Biochemist: The target is a polymerase nucleotidyl transferase domain-containing protein from Bacteroidota.

Target sequence: MHLIQEKASGIKALCEKHKVKRLYAFGSVLTTCFNEESDVDFLVDFRKNEIPNFGANYFNFIFALEDLLGRKIDLIERAAIQNPYFKEHVEESKLLIYEFED

Starting minibinder: MVKMHYVTFKVPKSKAEAYKKEFEENGISVPFVESDEEVEELAGEDEWLPYFFVDEDGDLILRVRVPSSYSREEILRIMEVVLRIYELLKSQ

Here is the predicted structure of the unmutated complex.
């Protein structure tokens, strides 16, 4: 959690640039198990209708977060989750980091 | 262990064959799958693969599987190809 709080302004700017609707953190970054070798797990909703090249936007967001946080990023689009048990687990443990206000 | 990135696009069922044909003209096979195990049989941990499946709502999904081991340049080049085909067929 400290890493996300430390970089909060940068994360917000990247979310705005990449047309993020909501960004959540989940997994080890929210726990005491988080260490220097840990990936950072994010769950995302995009404002897809505003994104002309979604595939490039998706990966450029990952790359920008990696550069900002100095960590490998695992970015999961909420709409793409197929496994209901995984979906329930993430929904119960997630923490809201950013929400677009329109 | 190599992580995979997944990007999804909802596509009209009526255009499934057009998508397959356009990808094939670019040298890319787009199989139809029913399970993740089937994808693993079609592509190794170092191979990207687009594929079709029907989601739980009955919608046709084009899913693009890309190994995280690919360079940023190669990933973006793949997405440029996918977008070109997607936009071409979306306009029809």

Structural biologist: The structures and binding effects, however plausible, are computed rather than measured.

Biochemist: Does the binder mutation D55E enhance affinity over the starting design?

Structural biologist: No, predicted affinity is greatly diminished. Binder D55, on strand 2, has no steady target contact, yet with the longer glutamate no reliable pose emerges. The contacts don't explain this loss.

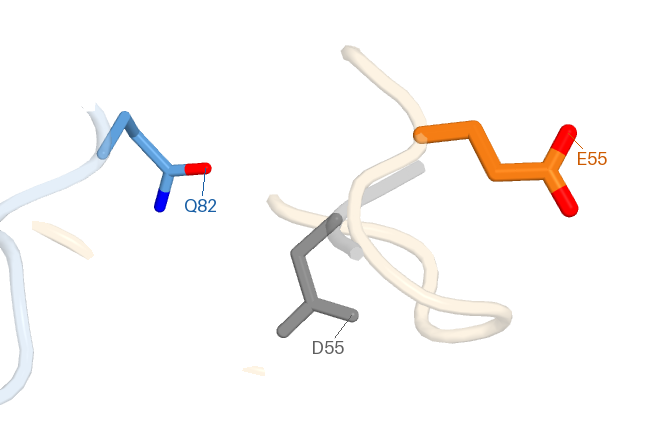
D55E laid onto the earlier pose near target Q82, with the old side chain gray, the new one orange and target residues blue. Here and below, any dashes link polar atoms that lie close in one sampled model; the text goes by what most predictions agree on, which may be fewer bonds.

Biochemist: Is R72T likely to hurt the interaction?

Structural biologist: Yes, it is predicted to hurt badly. On helix 3, binder R72 lies against target F63, hydrogen-bonds to its backbone and forms salt bridges with target E66 and D67. The variant cannot be placed with confidence, probably because threonine lacks both the reach and the charge.

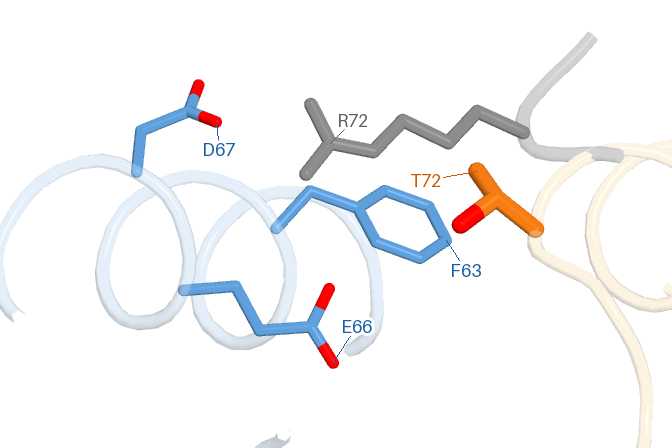
R72T beside target F63, E66 and D67.

Biochemist: Is R72W an upgrade?

Structural biologist: No, it's a steep predicted downgrade, with no dependable binding mode. Tryptophan could in principle pack against target F63, but it cannot replace the salt bridges.

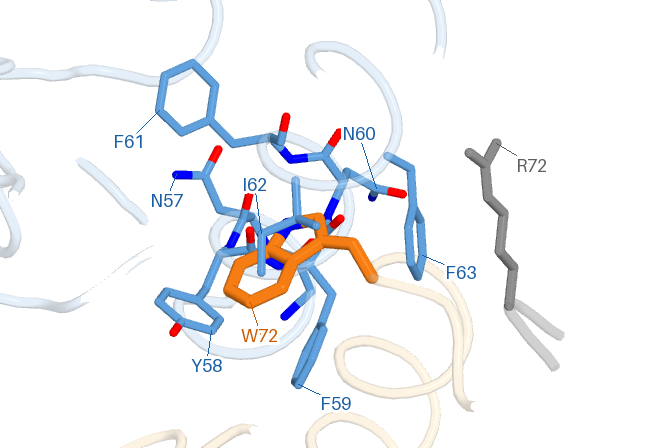
R72W laid onto the earlier pose near target F59, N60 and F63.

Biochemist: What happens to binding with R72L/L76W?

Structural biologist: Modelled binding gets much weaker, and the pose is uncertain. The arginine's charge goes, while binder L76, which rests on target A56 and F63, becomes bulkier. Crowding is possible, but losing R72 may be enough.

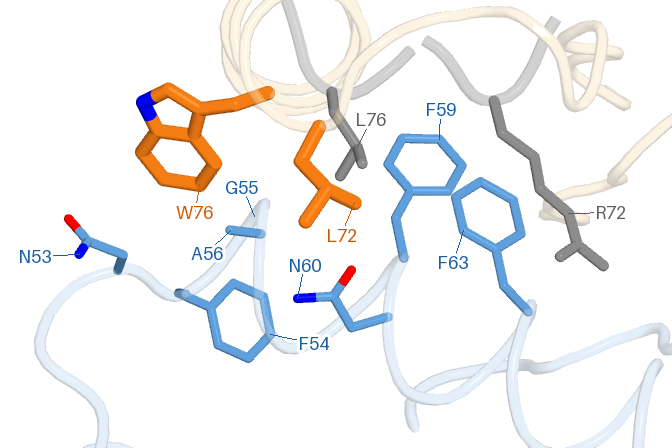
R72L/L76W near target A56, F59 and F63.

Biochemist: Does M79K enhance affinity?

Structural biologist: No, computed affinity drops sharply. Binder M79, on helix 3, fits against target G55 and F59. Lysine leaves the complex unresolved, plausibly because burying a charge there is costly.

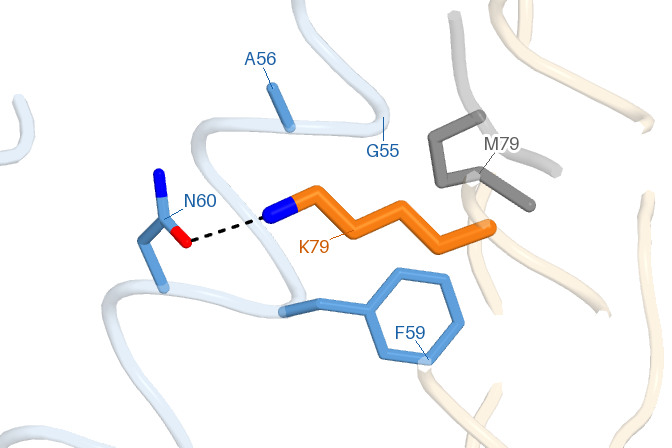
M79K beside target G55, A56 and F59.

Biochemist: Would R72K hurt the interaction?

Structural biologist: Yes, the predicted damage is severe, and no convincing arrangement appears. Lysine keeps the positive charge, so I infer that arginine's longer reach and flat guanidinium group matter for engaging target F63, E66 and D67 together.

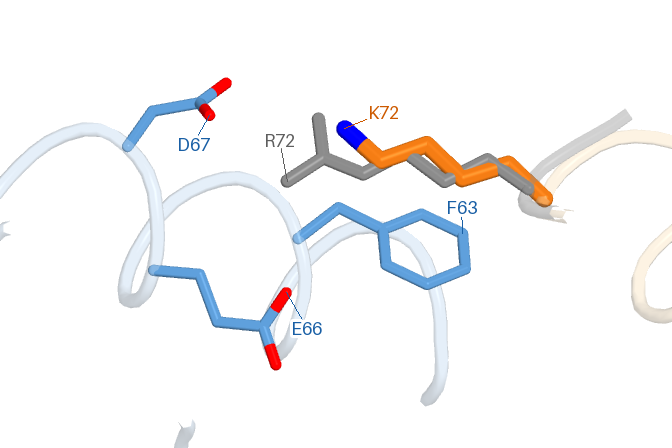
R72K beside target F63, E66 and D67.

Biochemist: Is L76V an upgrade?

Structural biologist: No, it's a predicted downgrade, though a milder one, and the starting design remains the current lead. The variant's placement is uncertain. Valine may fall short of target A56 and F63, which leucine reaches, and its beta branching suits a helix less well.

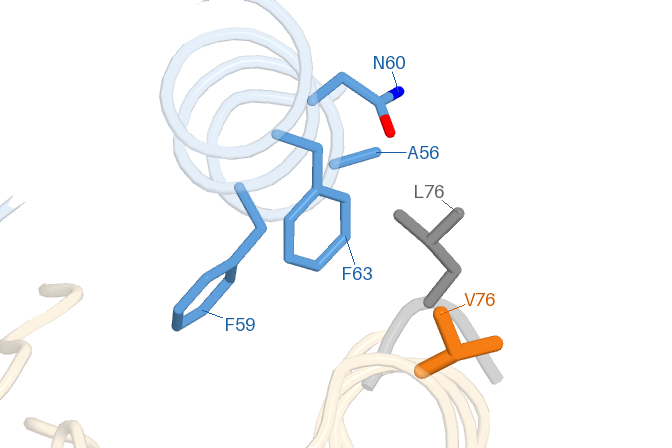
L76V near target A56, F59 and F63.

Biochemist: What happens if we go with T8N/F53V?

Structural biologist: Predicted binding improves, making this the current lead. On strand 1, binder N8 keeps threonine's backbone hydrogen bond to target K48 and adds a hydrogen bond to target E77. On strand 2, binder F53 packs against target Q82, whereas valine only grazes it.

Elsewhere, binder Y6 and D36 gain backbone hydrogen bonds to target Y58 and Q82, respectively, and binder F9 settles against target F54. Strand 1 seems better seated, but neither mutation can be credited alone.

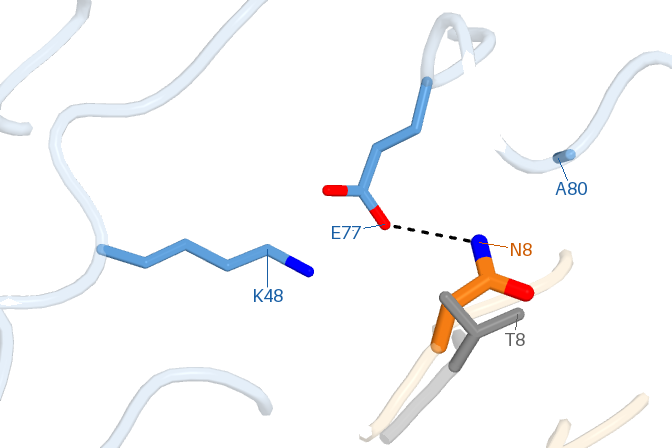
T8N beside target K48, E77 and A80.

Biochemist: Does K3N enhance affinity over the current lead?

Structural biologist: Yes, predicted affinity is enhanced, and the mutation is kept. Binder K3, in a loop, forms a salt bridge with target D39, while asparagine has no lasting contact. Instead, binder M1 and V2 make backbone hydrogen bonds to D39, and V2 packs against it. Binder D36 loses its bond to target Q82. The rearranged N terminus may outweigh those losses.

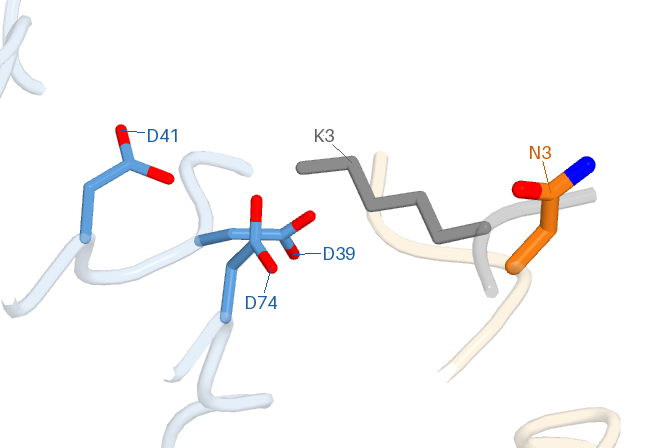
K3N near target D39, D41 and D74.

Biochemist: Is F9S likely to hurt the interaction?

Structural biologist: Yes, it is expected to hurt greatly, with no trustworthy pose remaining. Binder F9, on strand 1, leans on target F54, and a small polar serine presumably cannot replace that aromatic packing.

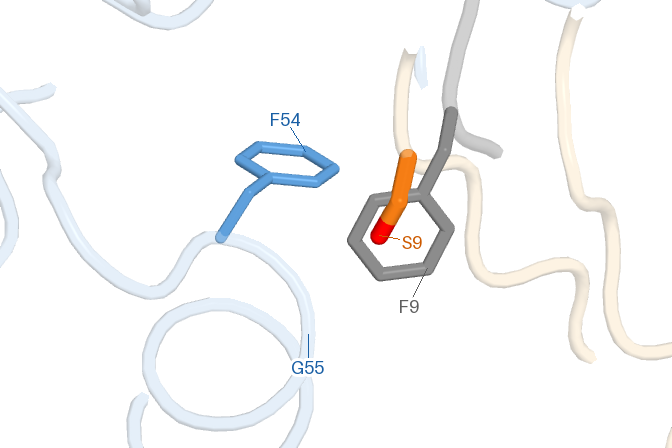
F9S beside target F54 and G55.

Biochemist: Is L83D an upgrade over the current lead?

Structural biologist: Yes, it's a predicted upgrade, and it carries forward. On helix 3, binder L83 touches only target N53. Aspartate keeps that contact, packs against target G55 and hydrogen-bonds to the backbone of target G55 and A56. These lie at the start of a helix, where free backbone NH groups suit a carboxylate, so it probably acts as a cap.

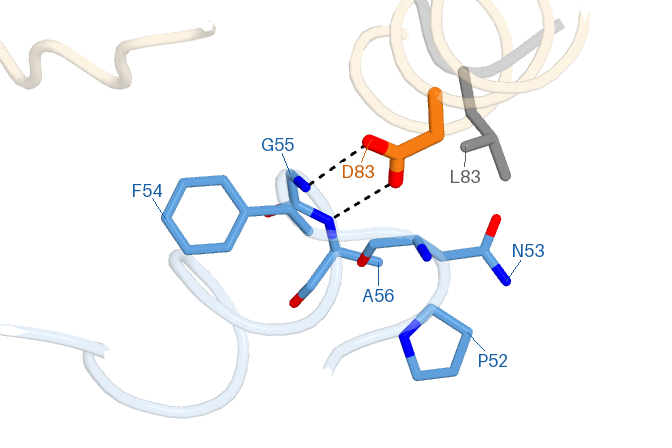
L83D beside target N53, G55 and A56.

Biochemist: What happens to binding with H5R/N8P?

Structural biologist: Modelled binding gets weaker. Binder R5 keeps histidine's packing against target F59 and I62, adding a salt bridge to target E66 and a hydrogen bond to the backbone of target I73. Binder R63 also bonds to the backbone of target A80. But binder P8, resting on target E77 and A80, loses asparagine's hydrogen bonds to target K48 and E77. Proline's missing backbone NH may be responsible, though this trial doesn't separate the mutations.

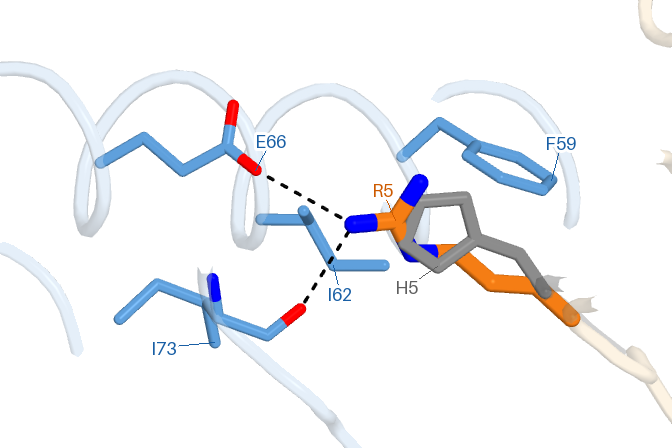
H5R among target F59, I62, E66 and I73.

Biochemist: Does M1G enhance affinity?

Structural biologist: No, predicted affinity is comparable, so M1 stays. Either residue at the binder's tip merely brushes target D39, suggesting this side chain contributes little.

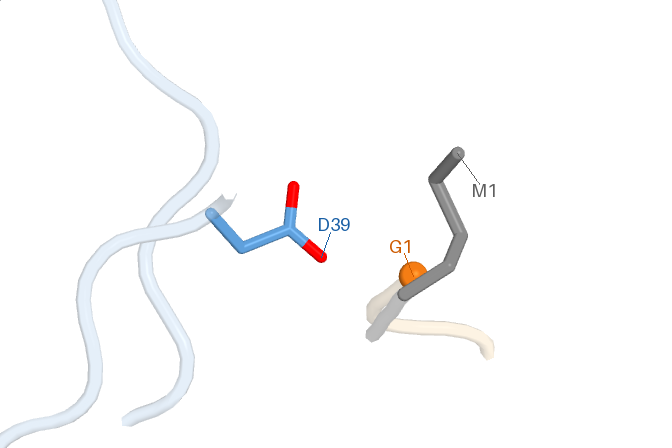
M1G near target D39.

Biochemist: Would R63Y/D83N hurt the interaction?

Structural biologist: Yes, it is predicted to hurt. On strand 3, binder R63 hardly reaches target A80 and Q82, while tyrosine packs against A80 and hydrogen-bonds to Q82. Binder N83 retains contact with target N53 and the bond to target G55, but loses the G55 packing and the bond to target A56. Binder N8 also loses its backbone bond to target E77, and binder E56 its salt bridge to target K87. A poorer helix cap is plausible, but either mutation could contribute.

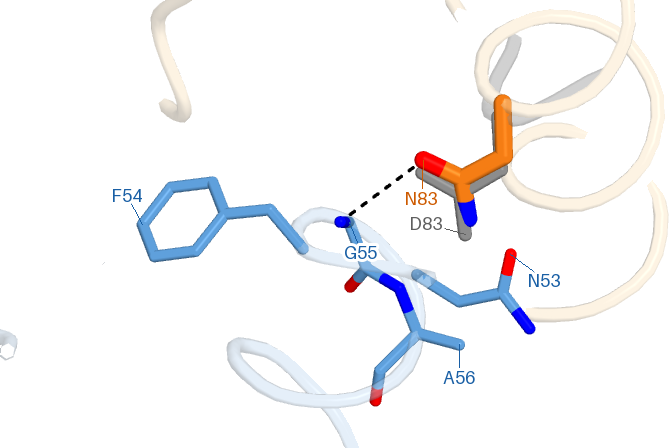
D83N beside target N53, G55 and A56.

Biochemist: Is V7I an upgrade?

Structural biologist: No, it's a sideways move in the predictions, and V7 stays. This binder strand 1 residue sits among target F54, Y58 and F59. Isoleucine also reaches target G55, and binder E56 gains a backbone hydrogen bond to target Q82, but valine apparently fills the site well enough.

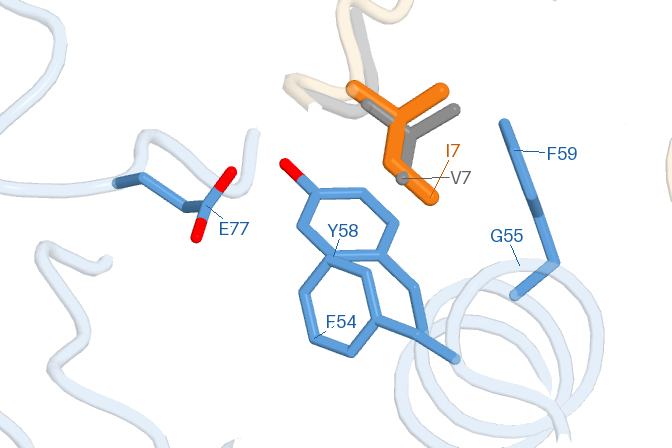
V7I among target F54, G55, Y58 and F59.

Biochemist: What happens if we go with E56V?

Structural biologist: Computed binding is roughly unchanged, so the current lead stands. This binder loop position trades a salt bridge with target K87 for packing against target Q82, perhaps an even exchange.

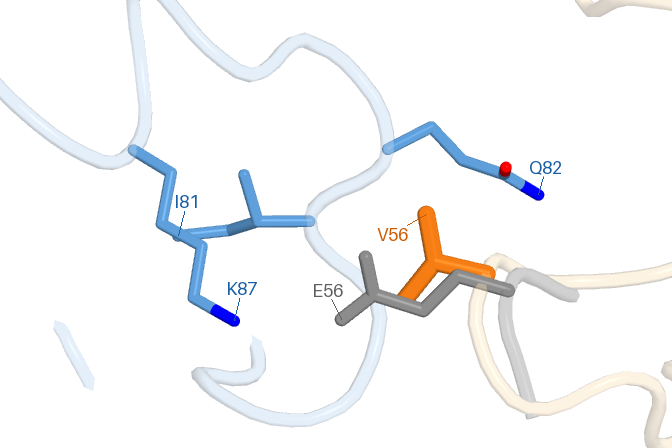
E56V near target I81, Q82 and K87.

Biochemist: Which design ranks best overall?

Structural biologist: The K3N/T8N/F53V/L83D variant, predicted to bind far better than the start: MVNMHYVNFKVPKSKAEAYKKEFEENGISVPFVESDEEVEELAGEDEWLPYFVVDEDGDLILRVRVPSSYSREEILRIMEVVDRIYELLKSQ

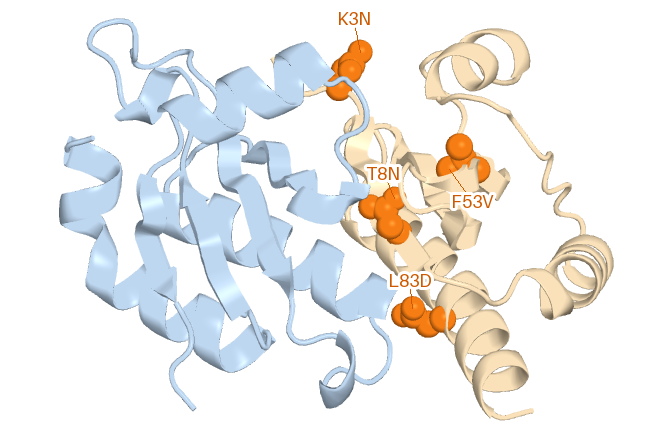
The final complex, with the target pale blue, the binder pale orange and side chains that differ from the start as orange spheres.

Biochemist: What does this target want from a binder?

Structural biologist: The predictions favor a hydrophobic center with precise polar contacts around it. Binder H5, V7, F9, V66, I75, L76 and M79 cover the target's aromatic face of F54, Y58, F59 and F63. In the binder, position 7 accepts valine or isoleucine, while 9, 76 and 79 fare best with phenylalanine, leucine and methionine among the residues tried.

At the edges, they favor binder R72 against target E66 and D67, binder D83 at the backbone of target G55 and A56, and hydrogen bonds from binder V2, Y6 and N8. Binder position 3 prefers asparagine to lysine, and positions 1 and 56 tolerate the changes tried.

They argue against replacing binder R72, even with lysine, shrinking F9 or L76, putting lysine at 79 or lengthening D55, and less certainly against proline at 8 or a neutral amide at 83.